Nanobody design against an alphaproteobacterial response regulatory domain

The site on this response regulatory domain-containing protein from Alphaproteobacteria mixes aliphatic side chains with charges, amides and exposed backbone. A binder, here a nanobody, has to cover the nonpolar surface without stranding the polar groups. All structures and effects described here are computational predictions, judged at the interface, and none is measured.

Target sequence: MTSSESPDLSNEDAPKAGPTPIADPLIGARVLIVEDDPFIALALEETLLDFGMLIVGVGRSISQAKILAQNAIFDIAVLDVNLGHETIDSVADLVADRNLPFVFTTGHGRAGLPEAHRDRAIVEKPFYVEEILRTLREELIKVS

Starting nanobody, numbered sequentially along the chain: EVQLVESGGGLVQAGGSLRLSCVASGITFDLDNMAWYRQPPGNERDWVATINERFILAADSVKGRFTVSRDNAKNTLYLQMNSLEPEDTATYYCWDTDKNIWGQGTLVTVSS

Co-folded model of the target and the binder:
Amino acid sequence: MTSSESPDLSNEDAPKAGPTPIADPLIGARVLIVEDDPFIALALEETLLDFGMLIVGVGRSISQAKILAQNAIFDIAVLDVNLGHETIDSVADLVADRNLPFVFTTGHGRAGLPEAHRDRAIVEKPFYVEEILRTLREELIKVS
Amino acid sequence: EVQLVESGGGLVQAGGSLRLSCVASGITFDLDNMAWYRQPPGNERDWVATINERFILAADSVKGRFTVSRDNAKNTLYLQMNSLEPEDTATYYCWDTDKNIWGQGTLVTVSS
């Protein structure tokens, strides 16, 4: 008996009386990560991979992040506000100009965000798994 | 001069296999973040796979059929393509994302 075998799957494979079963928008979504701290980057990578995202690139500096933001093919970006000597503004502008969603990771709340992007979604560091996943799902749903 | 050169493209029947090579000259890859991209005729460029020091990931459309590897002694990145489909027809490019260097591309044509 494997009740997790979900014997009802065949009965739910088509039209439903209620809402259509929602596929997790994270699964298969292509993410660009911009983060220079190797421990935070590793934690993000492991978490997002565990939940079915595809990491298309990781930028560790503003110059790498600009290259990726301009040239990589992705569905959503995670942008660390504090990245080296330069501000994240130029990277956020590049992603916004492509009409692609992004979230900021920050250690200092909304006050550290670029002014042009002050209303974007944030994830506080140290990040909690549920918070980053919820925020990414919300942003992906908004643009779908 | 610093450059990446792809090779190994060609004409192959559906179900066939090809191995693409991307050889660096003037630099070494080391542990650089590298990617394979492709551009189907008349279409936009598309992501195929990424390799860095922590992981290798491929797009869902090629997962299980394409394998990325690198040989640092030969300064070469590989893309092994199995079970090729006509939809895989494209020019394939390697990209060193750390140094922002693209290869010139190699054409793969998969006939039905």

At the start, binder Trp47, Phe55 and Leu57 cover a nonpolar patch around target Leu54, Ile55 and Val56, while CDR3 lies along the target helix from Gln64 to Asn71. Each candidate is compared with the reference, the best design so far.

With F55Q+L57A in CDR2, predicted affinity stays about where it was, and the reference stands. Binder Gln55 trades the ring's contact with target Glu45 for Leu49 and hydrogen-bonds to the backbone of Ile55, while binder Ala57 reaches only target Leu54. The pose shifts, bringing binder Trp47 against target Ile73 and breaking the salt bridge from binder Asp46 to target Arg30. Gains and losses may cancel.

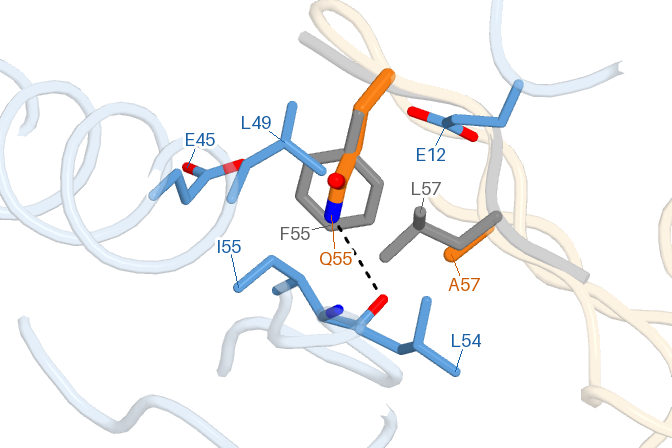
F55Q+L57A near target Glu45, Leu49, Leu54 and Ile55, with the old binder overlaid on the new pose, old side chains gray, new ones orange and target residues blue. These views use one predicted model apiece and draw its polar contacts as dashes; the description keeps to bonds found in a majority of the models.

Between the reference and the R54Y candidate, the better predicted binder is the reference. Arg54 in CDR2 forms a salt bridge with target Glu45, which neutral tyrosine cannot reproduce. That is a likely cause, though the candidate has no reliable pose.

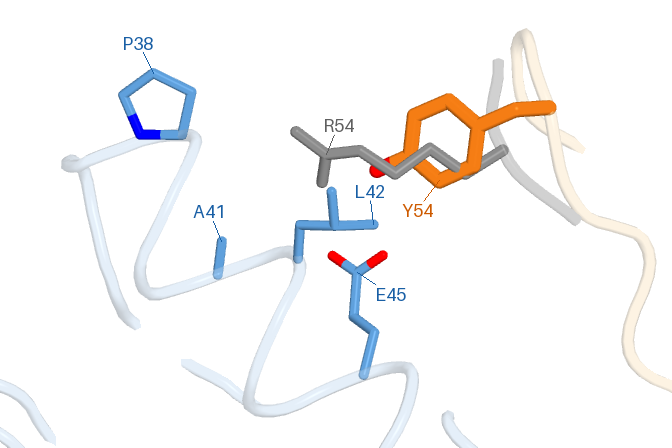
R54Y overlaid on the reference pose, near target Leu42 and Glu45.

L57I is predicted to be strongly favorable and becomes the reference. The CDR2 isoleucine keeps leucine's contacts with target Leu49 and Leu54 but drops Ile55. Branching nearer the backbone may suit this patch, but the contacts do not explain so large a gain.

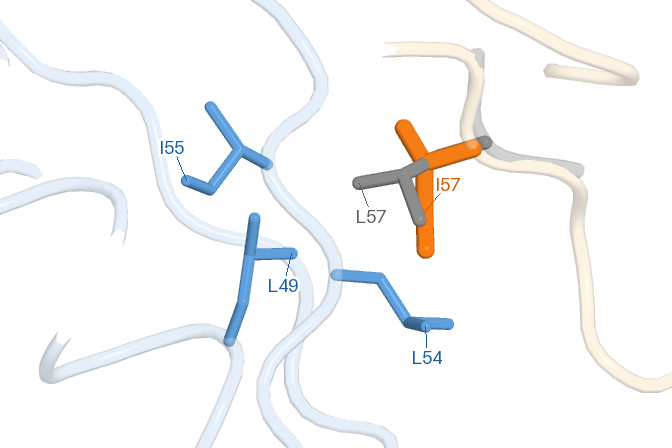
L57I beside target Leu49, Leu54 and Ile55.

With R54G, computed affinity falls sharply. The salt bridge to target Glu45 disappears, and glycine makes no lasting contact. Both substitutions here remove the positive charge, suggesting that it matters, and glycine may also loosen the loop.

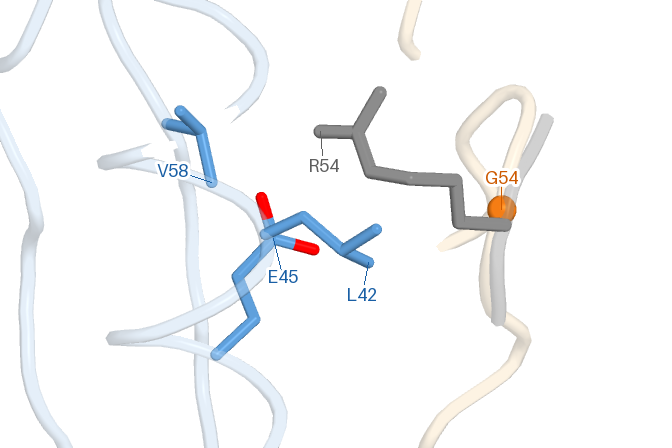
R54G beside target Leu42, Glu45 and Val58.

Of the reference and the D98N candidate, the reference is expected to bind far better. Asp98 in CDR3 only grazes target Gln64 in this reference, and asparagine brushes Gln64 and Ile67. Such faint contacts leave the loss unexplained.

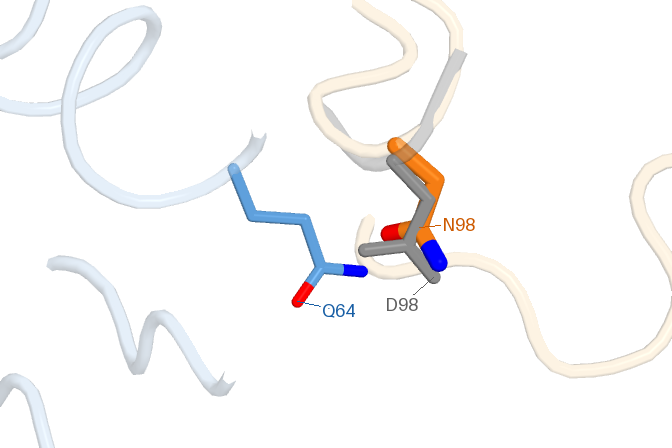
D98N beside target Gln64.

N100P is strongly unfavorable in the model. Asn100 in CDR3 rests against target Ile67, whereas the proline candidate cannot be placed with confidence. Proline restricts the backbone and removes its amide hydrogen, which may distort the loop.

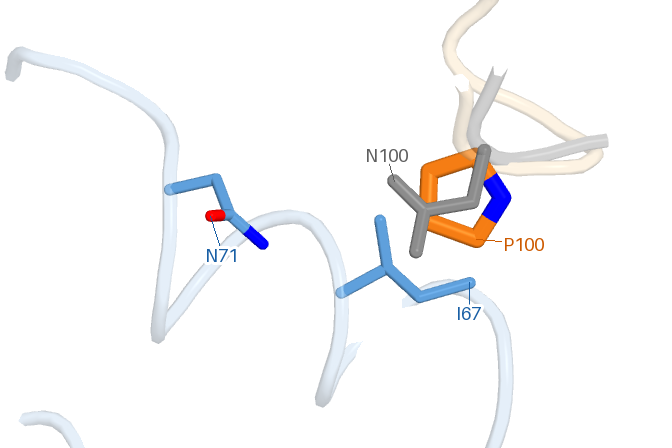
N100P overlaid on the reference pose, near target Ile67 and Asn71.

With T50R+T97N, predicted affinity drops steeply. Thr50 in CDR2 touches target Val56 and hydrogen-bonds to its backbone, while Thr97 in CDR3 meets target Leu68. Arginine may be too long and asparagine too polar, but the pose is uncertain and the effects cannot be separated.

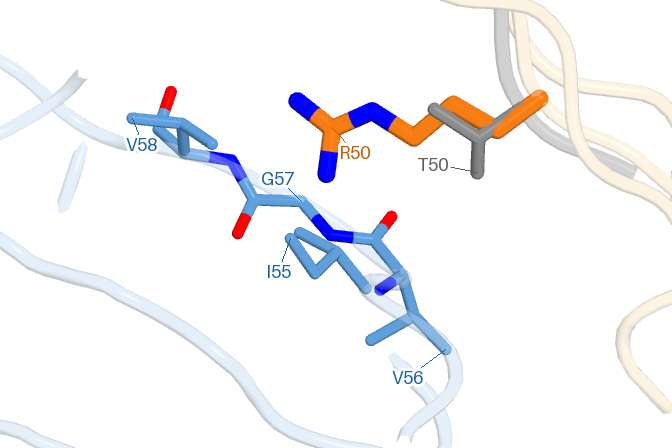
T50R overlaid on the reference pose, near target Ile55 through Val58.

Between the W95D candidate and the reference, the modelled advantage lies heavily with the reference. Trp95 in CDR3 spreads across target Ile67, Asn71 and Ala72. Aspartate yields no dependable pose, plausibly because a small charged group cannot replace a broad ring against this surface.

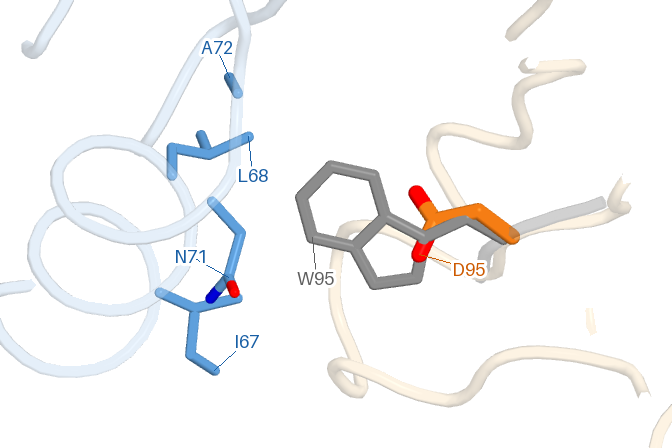
W95D overlaid on the reference pose, near target Ile67, Leu68, Asn71 and Ala72.

T97Y+N100W is computed to be highly unfavorable. Binder Thr97 and Asn100 lie against target Leu68 and Ile67 respectively, and with aromatics in their place no trustworthy arrangement emerges. Crowding at the helix is possible, from either ring or both.

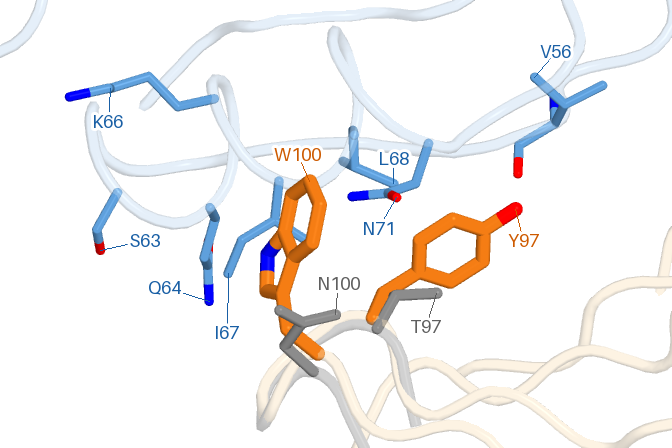
T97Y+N100W overlaid on the reference pose, near target Gln64, Ile67, Leu68 and Asn71.

With W95Y, expected affinity falls a long way. Tyrosine is aromatic, yet no clear pose replaces the tryptophan's fit over target Ile67, Asn71 and Ala72. Aromatic character alone seems insufficient.

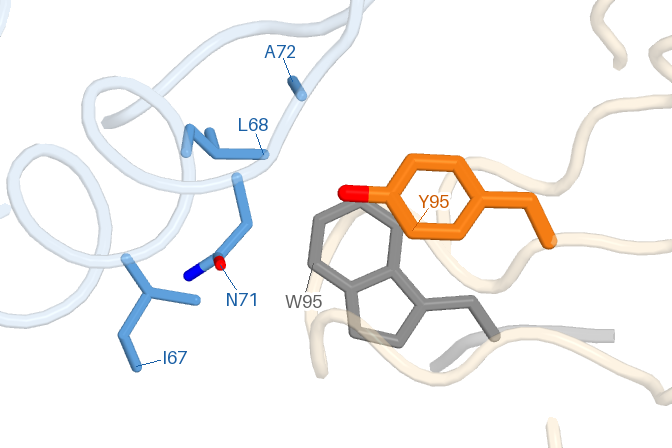
W95Y with target Ile67, Leu68, Asn71 and Ala72.

Of the reference and the T50M candidate, the reference is by far the better predicted binder. Methionine lacks the hydroxyl that suits threonine to the backbone of target Val56, and its placement is unresolved. Like the earlier arginine, it may be too long for this position.

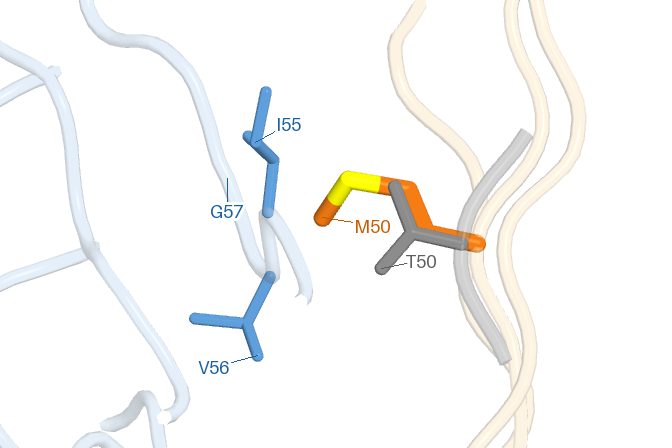
T50M overlaid on the reference pose, near target Ile55, Val56 and Gly57.

T97I is unfavorable for predicted binding. Isoleucine contacts target Leu68 just as threonine does, so the contacts give no clear cause. The extra bulk or the missing hydroxyl may be responsible.

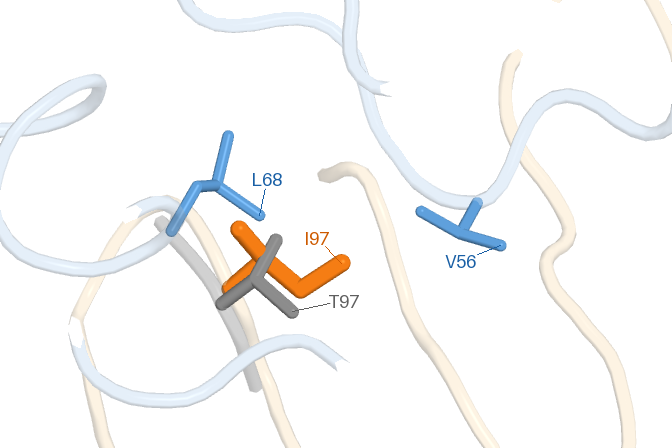
T97I beside target Val56 and Leu68.

With W95F, modelled affinity drops sharply, and the fit against target Ile67, Asn71 and Ala72 gives way to an uncertain pose. Since aspartate, tyrosine and phenylalanine all fare badly, the size and shape of the indole probably matter.

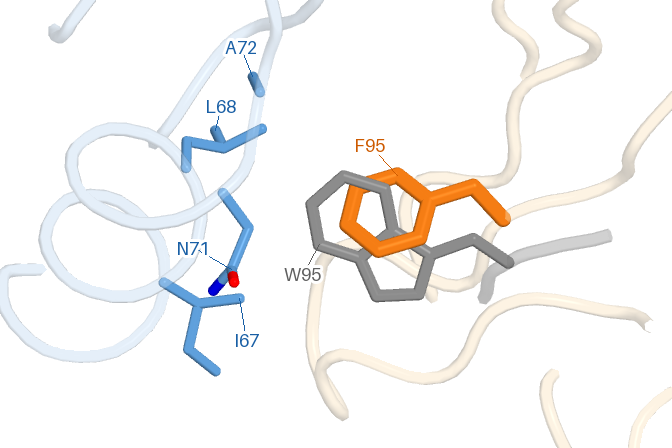
W95F with target Ile67, Leu68, Asn71 and Ala72.

Between the reference and the D98L candidate, the better predicted binder is the candidate, which becomes the reference and retains L57I. Leucine settles against target Gln64, which aspartate only skimmed. Binder Asn33 and Thr97 gain hydrogen bonds to the same glutamine, while binder Phe55 loses touch with target Leu49. Asparagine also removed the charge and fared badly, so nonpolar packing and the new bonds are the likelier explanation.

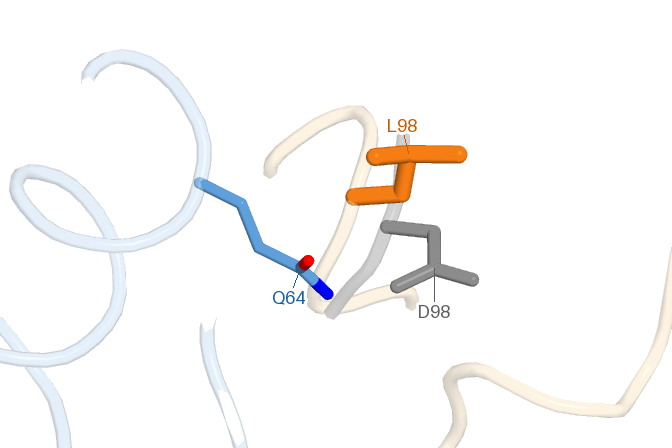
D98L beside target Gln64.

N33S+T97W is predicted to be strongly unfavorable. Both binder positions lose their hydrogen bonds to target Gln64. Ser33 in CDR1 scarcely reaches target Arg60, and binder Trp97 keeps only the contact with target Leu68. Binder Arg54 no longer sits near the like charge of target Arg60, but that relief apparently cannot offset the losses.

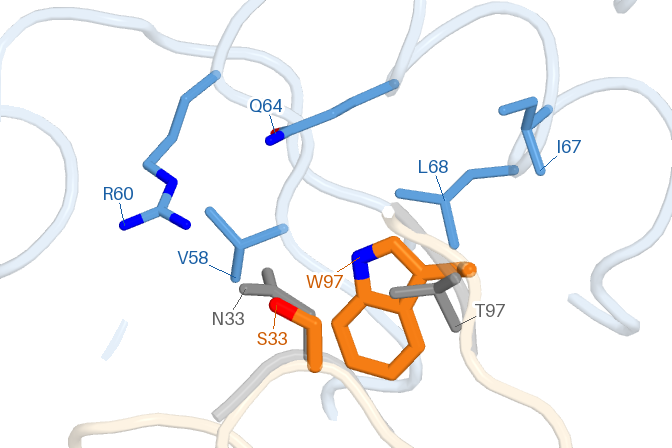
N33S+T97W near target Arg60, Gln64 and Leu68.

With N33D+K99N, predicted affinity rises, and both substitutions are kept. Binder Asp33 preserves the hydrogen bond to target Gln64 and adds a salt bridge with Arg60. Asn99 in CDR3, like the lysine before it, only brushes target Ile67. The new charge pair is a plausible cause, but neither substitution is tested alone.

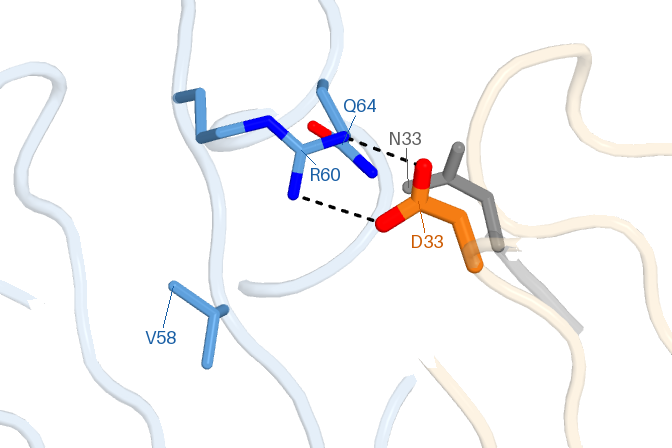
N33D beside target Val58, Arg60 and Gln64.

The best design overall is N33D+L57I+D98L+K99N. It is predicted to bind far better than the start, and its interface is modelled with confidence.

Final sequence: EVQLVESGGGLVQAGGSLRLSCVASGITFDLDDMAWYRQPPGNERDWVATINERFIIAADSVKGRFTVSRDNAKNTLYLQMNSLEPEDTATYYCWDTLNNIWGQGTLVTVSS

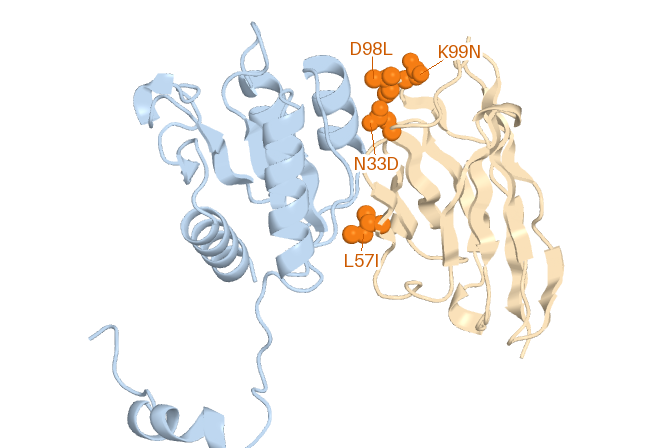
The final complex, with the target pale blue, the binder pale orange and side chains that differ from the start as orange spheres.

Along the target helix, the predictions favor a binder with tryptophan at 95 to cover target Ile67, Leu68, Asn71 and Ala72, supported by the compact Thr97 and Asn100 of CDR3. Target Gln64 is best served by packing from binder Leu98 and hydrogen bonds from Thr97 and Asp33. The favored charges are complementary, with binder Asp33 facing target Arg60 and binder Arg54 facing target Glu45, although the two arginines remain close.

On the nonpolar patch, the predictions favor binder Ile57 against target Leu54 and the small, polar Thr50 of the binder at target Val56. Binder Phe55 adds packing but appears replaceable, at least when changed together with position 57. Framework Tyr37, Asp46 and Trp47 engage target Ile73, Arg30 and the patch, and their tolerance for substitution is untested. The changes to avoid, on these predictions, are a smaller side chain at binder position 95, more bulk at 50 or 97, loss of the arginine at 54, asparagine at 98 and proline at 100.